Engineer: The target is the flagellar protein FliT from Azonexus sp., possibly just one domain of it: MSALLDRYRALAQLSDRLAESARAQDWPAILETHEQRQRLIAAIGTPDLATLPAAERSAVRDMLLAMRDSDATVRNELQEWREQIGQLLHGIAPEKADGTA

The starting design is an 81-residue minibinder: SKLKKTLKGLIEGIEVLENSPLIDFLKAEAKKNPEAKKALEAIEKFAKDLKKAADKFADELQEELEKIKKFLIDFADSILN

Predicted structure:
């Protein structure tokens, strides 16, 4: 079993962990997990995917789906977090909203 | 990292604002006390600056995620074609 297969599976696991951290709005964990992802991506490089055995092709597919889904989850949770901070700001200075001007 | 240090400051700043019952007191006092009004204005500026920093952090993290998108596209083209 190739080291690439282990790396693909590790990327998928890191991406699932990233999505879990995003749903908890645990931004320090997100940054740590993303740094680990970046290091693993650099280690994979640009392999010749056309010659991958079936097990490795399946692992790449699982990795791609996990990364796409985790990225969408992080983006959604970032937007929710920004809105929560905006509501905190609004509670401090509510009467000068630009939307009435 | 730089992003981690920025986030730590953001989290600490947010916790200060959320856990400060003093803000409600200052809002009431600001109507009649110029020093309370100045303190509230400073807190409002701090909160606005914190929001800007949070938006910048979010933009920077999304930009980092966008760098991963090229990796995904290159792999998807190789596997799905």
């Amino acid at each position: 079993m190739s080291a690439l297969l282990d790396r693909y599976r590790a990327l998928a696991q890191l991406s699932d962990r990233l999505a879990e951290s995003a749903r908890a709005q645990d931004w320090p964990a997100i940054l740590e997990t993303h740094e680990q992802r970046q290091r693993l991506i650099a280690a994979i490089g640009t392999p010749d995917l056309a010659t991958l055995p079936a097990a490795e092709r399946s692992a790449v597919r699982d990795m791609l789906l996990a990364m796409r889904d985790s990225d969408a989850t992080v983006r959604n949770e970032l937007q929710e977090w920004r809105e929560q901070i905006g509501q905190l700001l609004h509670g401090i200075a509510p009467e000068k909203a630009d939307g009435t001007a | 990292s730089k992003l981690k240090k920025t986030l730590k400051g953001l989290i600490e700043g947010i916790e200060v604002l959320e856990n400060s019952p003093l803000i409600d007191f200052l809002k009431a006092e600001a109507k009649k006390n110029p020093e309370a009004k100045k303190a509230l204005e400073a807190i409002e500026k701090f909160a606005k600056d914190l929001k800007k920093a949070a938006d910048k952090f979010a933009d920077e993290l999304q930009e980092e995620l966008e760098k991963i998108k090229k990796f995904l596209i290159d792999f998807a083209d190789s596997i799905l074609n």

How does it sit?

Analyst: The binder's long third helix runs along the target's helices, from target I92 past W81 and M67 to L49 in a loop. Its first helix covers target W27, P28, L31 and L88. The contact is largely hydrophobic, with salt bridges to target E32, E35, R75 and R82. All structures and binding effects here are computed and would need experimental confirmation.

Engineer: Binder Q62 rests on target L78. Does Q to K at position 62 gain or lose predicted affinity?

Analyst: Neither, so the parent sequence stays. Lysine still reaches L78. Its charge sits near target R82, which loses its salt bridge to binder D59, apparently at little cost.

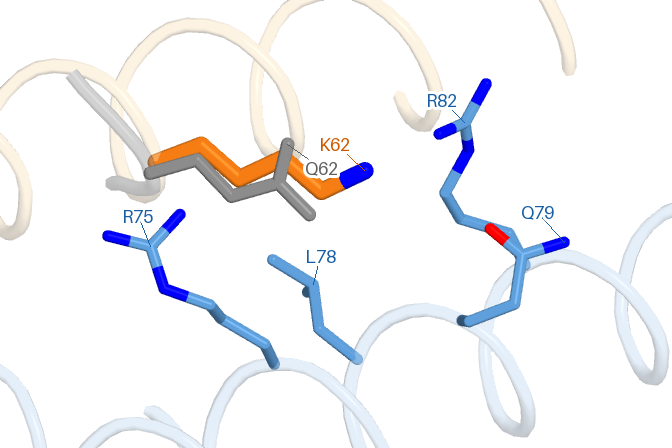
Q to K at position 62 near target L78 and R82, with the old side chain gray, the new one orange and target residues blue. The close-ups each come from a single predicted structure, whose polar contacts are dashed; the description keeps to bonds found in a majority of the models.

Engineer: Binder A76 grazes target L64. Does A to L at position 76 undermine the modelled binding?

Analyst: No, it keeps pace, but is not adopted. Leucine also only grazes L64, so its bulk seems to buy nothing.

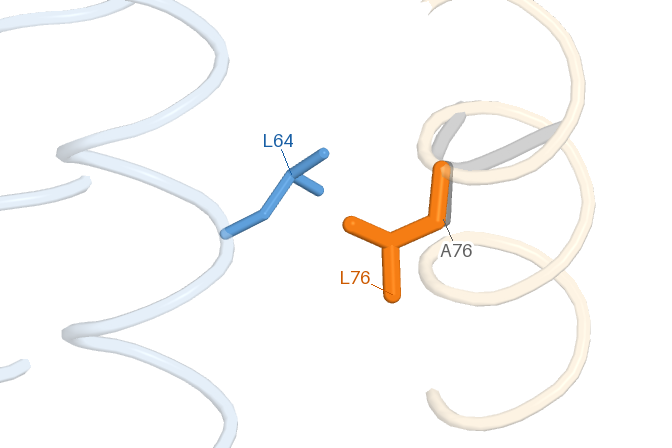
A to L at position 76, beside target L64.

Engineer: Binder K69 has no lasting target contact. Is binding preserved, improved or reduced by K to M at position 69?

Analyst: Improved, in the prediction, and this becomes the parent sequence. Methionine lies against target M67, R68 and D71. The gain may come from that packing, from removing a positive charge near target arginines, or both.

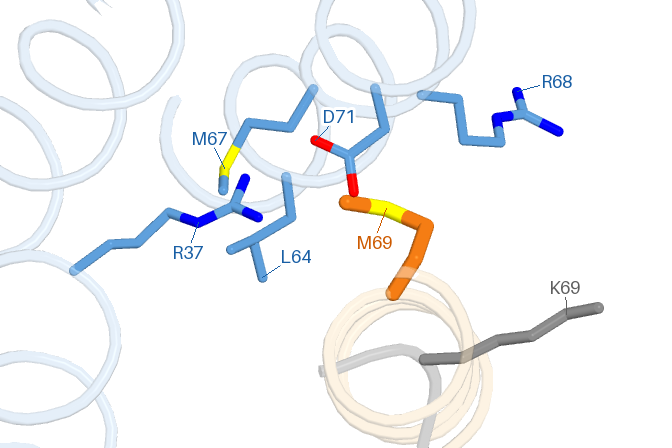
K to M at position 69, with target M67, R68 and D71.

Engineer: Binder E64 now hydrogen-bonds to target H34. Does E to P at position 64 compromise recognition?

Analyst: Yes, predicted recognition suffers badly. Proline only brushes target H34 and Q38. It cannot make that bond and probably distorts the long helix.

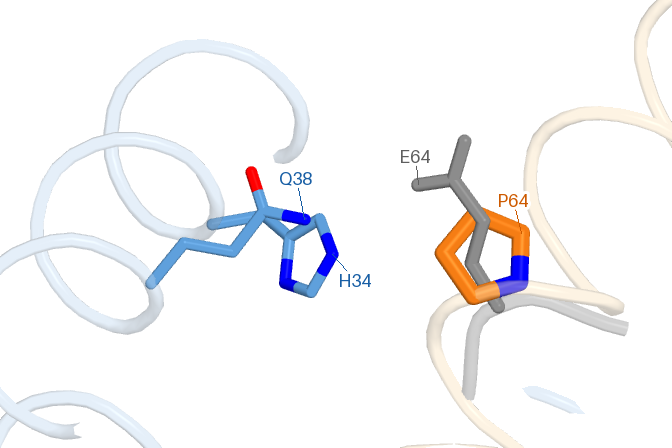
E to P at position 64, near target H34 and Q38.

Engineer: This step combines Q to K at position 62, E to K at 63 and M to S at 69. Binder Q62 touches target R75, E63 has no steady partner, and M69 meets target M67, R68 and D71. Is this a stronger predicted partner?

Analyst: No, an equivalent one, so M69 stays. K62 skims target R75 and L78, K63 stays free, and S69 hydrogen-bonds to target D71. That bond may compensate for lost packing, though the combination prevents a firm answer.

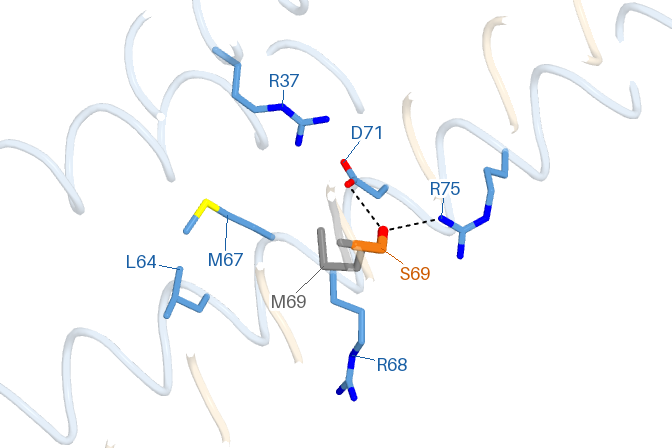
M to S at position 69, with target M67, R68 and D71.

Engineer: Binder L61 contacts target L31, H34 and L78. How does L to F at position 61 stack up?

Analyst: Ahead in predicted binding, and it is carried forward. The ring keeps those neighbors and adds target W27, I30 and V74, probably filling a hydrophobic pocket more completely than leucine.

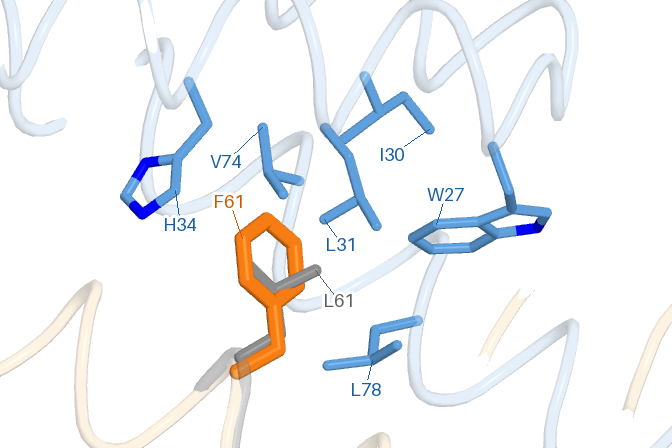
L to F at position 61, among target W27, I30, L31, H34, V74 and L78.

Engineer: Binder A58 sits against target L78 and R82. Does A to D at position 58 gain or lose affinity?

Analyst: It loses heavily in the prediction, with no reliable placement on the target. Burying a carboxylate against L78 probably costs more than nearby R82 can repay.

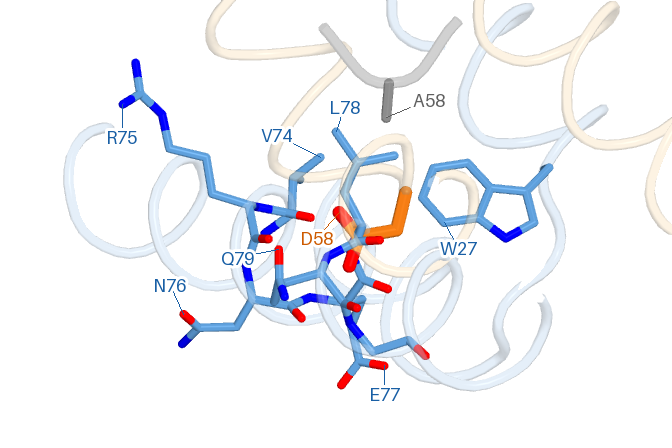
A to D at position 58, laid onto the parent sequence's pose, near target W27, R75 and L78.

Engineer: Next come K to L at position 27, E to D at 66 and L to A at 72. Binder K27 touches target I92 and hydrogen-bonds to the G91 backbone, E66 pairs with target R75, and L72 contacts target I41 and L64. Do these undermine the parent sequence?

Analyst: No, they build on its predicted binding, and all three are kept. L27 only skims G91 and I92, D66 retains the salt bridge, and A72 meets target M67. These contacts do not explain the gain, and no single substitution can claim it.

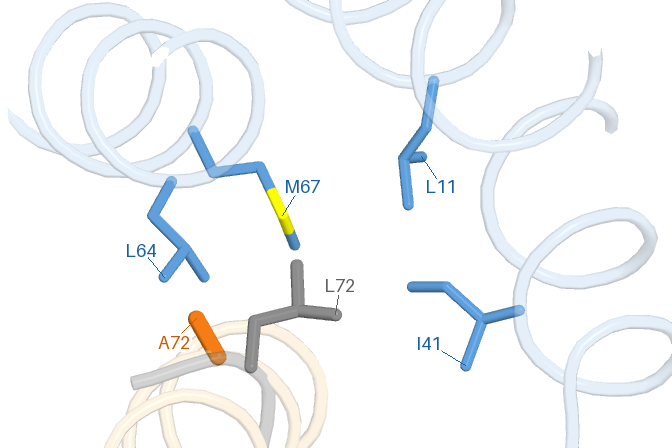
L to A at position 72, near target I41, L64 and M67.

Engineer: Binder A54 rests on target I85. What does A to V at position 54 do to binding?

Analyst: It sharply reduces it in the model. Valine meets target W81 and R82, the binder shifts, and its first helix loses several contacts. The branched side chain seems too bulky here.

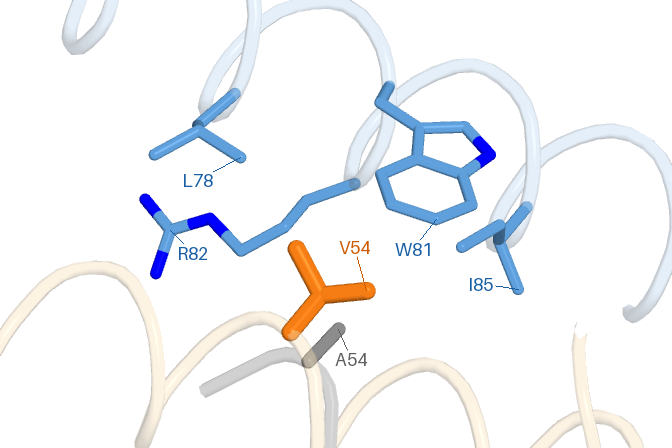
A to V at position 54, with the old binder laid onto the new pose, near target W81, R82 and I85.

Engineer: Now A to V at position 54 joins D to E at 66 and M to K at 69. The old residues meet target I85, R75 and D71, respectively. Is recognition compromised?

Analyst: Yes, severely, as computed. The binder shifts again, E66 hardly reaches R75, and K69 puts a positive charge beside that arginine. Valine alone gives a large loss, so the others' share is unclear.

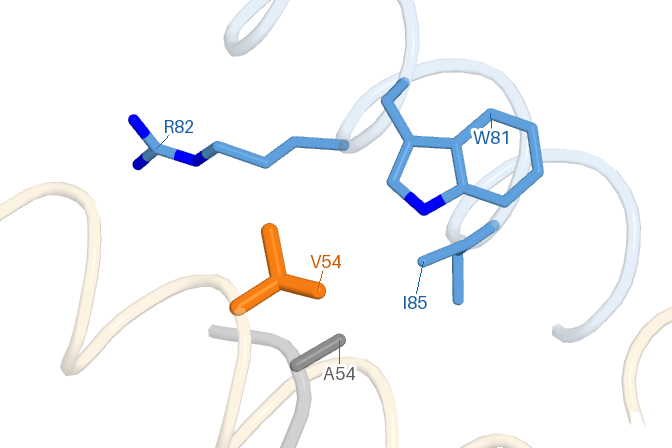
A to V at position 54, beside target W81, R82 and I85.

Engineer: Binder I79 touches target L49 and V60. Does I to F at position 79 make a stronger partner?

Analyst: No, a predicted equal, and isoleucine stays. The ring also reaches target L52 and R57, but extra contact at this end of the interface seems to add little.

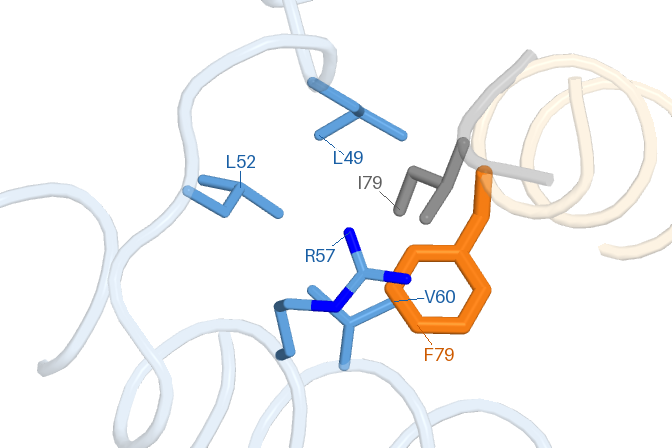
I to F at position 79, with target L49, L52, R57 and V60.

Engineer: Take I to K at position 23, D to E at 55 and A to N at 72. Binder I23 touches target I92, D55 pairs with target R82, and A72 meets target M67. How does this compare?

Analyst: Far behind in predicted binding. K23 hydrogen-bonds to the backbone of target G91 and I92, E55 loses the salt bridge, and N72 still meets M67. The lost pairing and polar groups against hydrophobic surface could each contribute.

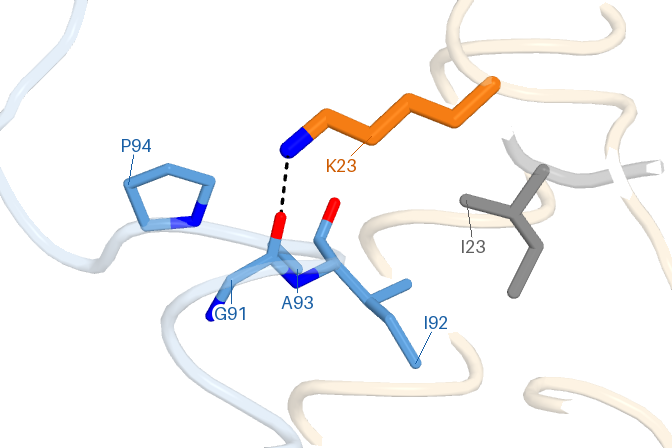
I to K at position 23, near target G91 and I92.

Engineer: Consider L to F at position 7, L to P at 27 and A to L at 54. Binder L7 contacts target W27, P28, L31 and W81, L27 skims target G91 and I92, and A54 meets target I85. Gain or loss?

Analyst: A large predicted loss. F7 gives up W27 and P28, P27 may disturb the second helix, and L54 extends to target W81 and R82. Crowding at 54 would fit the valine result, but is not isolated here.

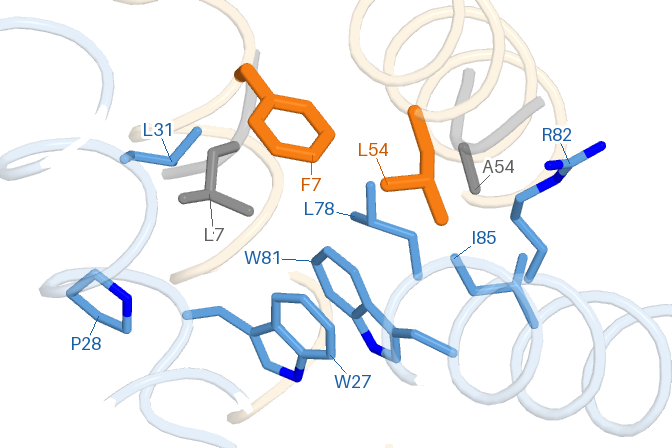
L to F at position 7 and A to L at 54, around target W27, L31, W81 and I85.

Engineer: Binder E44 touches target I92 and A93 and pairs with K96. Does E to Q at position 44 undermine binding?

Analyst: No, it keeps pace in the model, without being adopted. Glutamine hydrogen-bonds to the I92 backbone, which may offset the lost salt bridge.

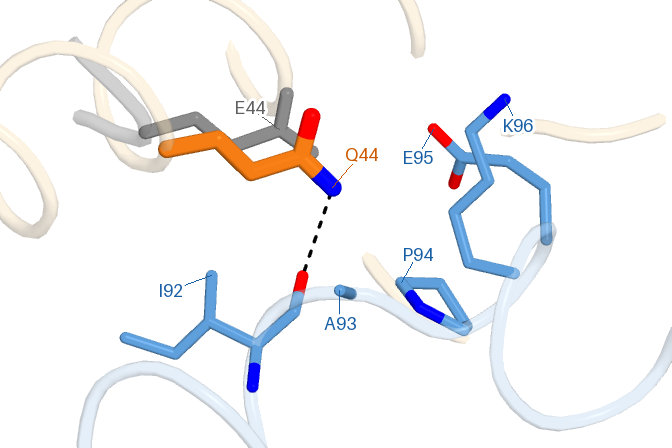
E to Q at position 44, with target I92, A93 and K96.

Engineer: Binder D55 forms a salt bridge with target R82. Is binding preserved by D to Q at position 55?

Analyst: Predicted binding is reduced. Glutamine hydrogen-bonds to R82, but a neutral amide probably holds it less well than aspartate's charge.

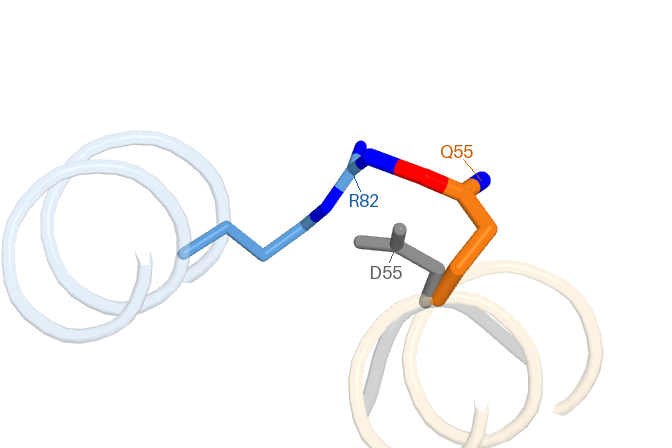
D to Q at position 55, beside target R82.

Engineer: Binder L17 lies against target L88 and I92. Does L to Q at position 17 compromise recognition?

Analyst: Yes, the predicted loss is large, and the binder's placement becomes uncertain. An amide is probably a poor match for those hydrophobic side chains.

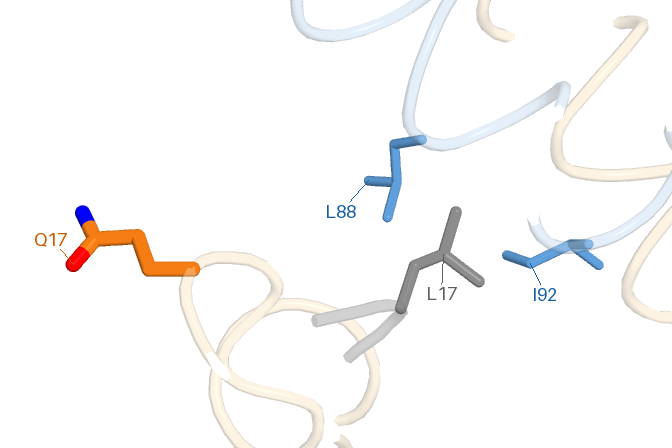
L to Q at position 17, laid onto the parent sequence's pose, near target L88 and I92.

Engineer: Take L to Y at position 22, F to E at 71 and I to F at 79. Binder L22 has no steady target contact, F71 meets target I41 and M67, and I79 meets target L49 and V60. A stronger partner?

Analyst: No, a weaker one is predicted. Neither Y22 nor E71 holds a target contact, and F79 keeps only L49. Since F79 alone is neutral, losing the ring at 71 is the likeliest cause, though unproven.

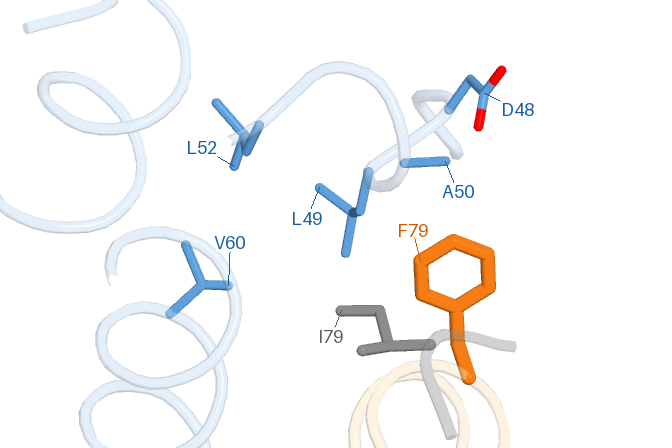
I to F at position 79, near target L49, L52 and V60.

Engineer: Which design comes out best?

Analyst: The one carrying L27, F61, D66, M69 and A72, with far better predicted binding than the start and a confidently modelled interface: SKLKKTLKGLIEGIEVLENSPLIDFLLAEAKKNPEAKKALEAIEKFAKDLKKAADKFADEFQEELDKIMKFAIDFADSILN

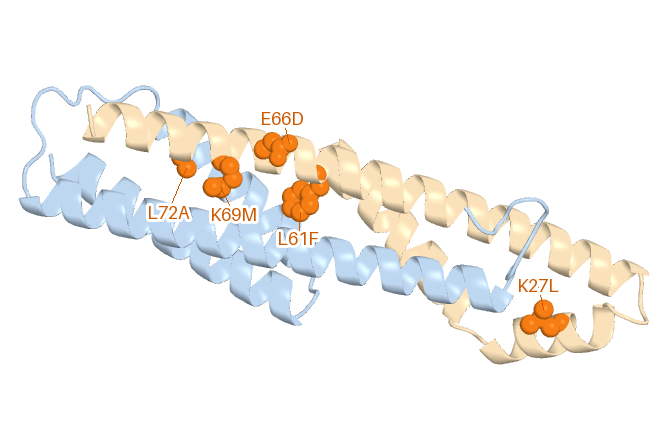
The final complex, with the target pale blue, the binder pale orange and side chains that differ from the start as orange spheres.

Engineer: What does this target want from a binder?

Analyst: The predictions favor a long helix with well-fitted hydrophobic side chains: phenylalanine at binder position 61 for the pocket by target W27 and V74, leucine at 17 against target L88 and I92, and probably a ring at 71. They favor alanine at 54 and 58, aspartate at 55 facing target R82, and methionine over lysine at 69. Positions 44, 62, 76 and 79 tolerate the substitutions tried. They disfavor bulk at 54, a buried charge at 58, a polar residue at 17 and proline within the long helix.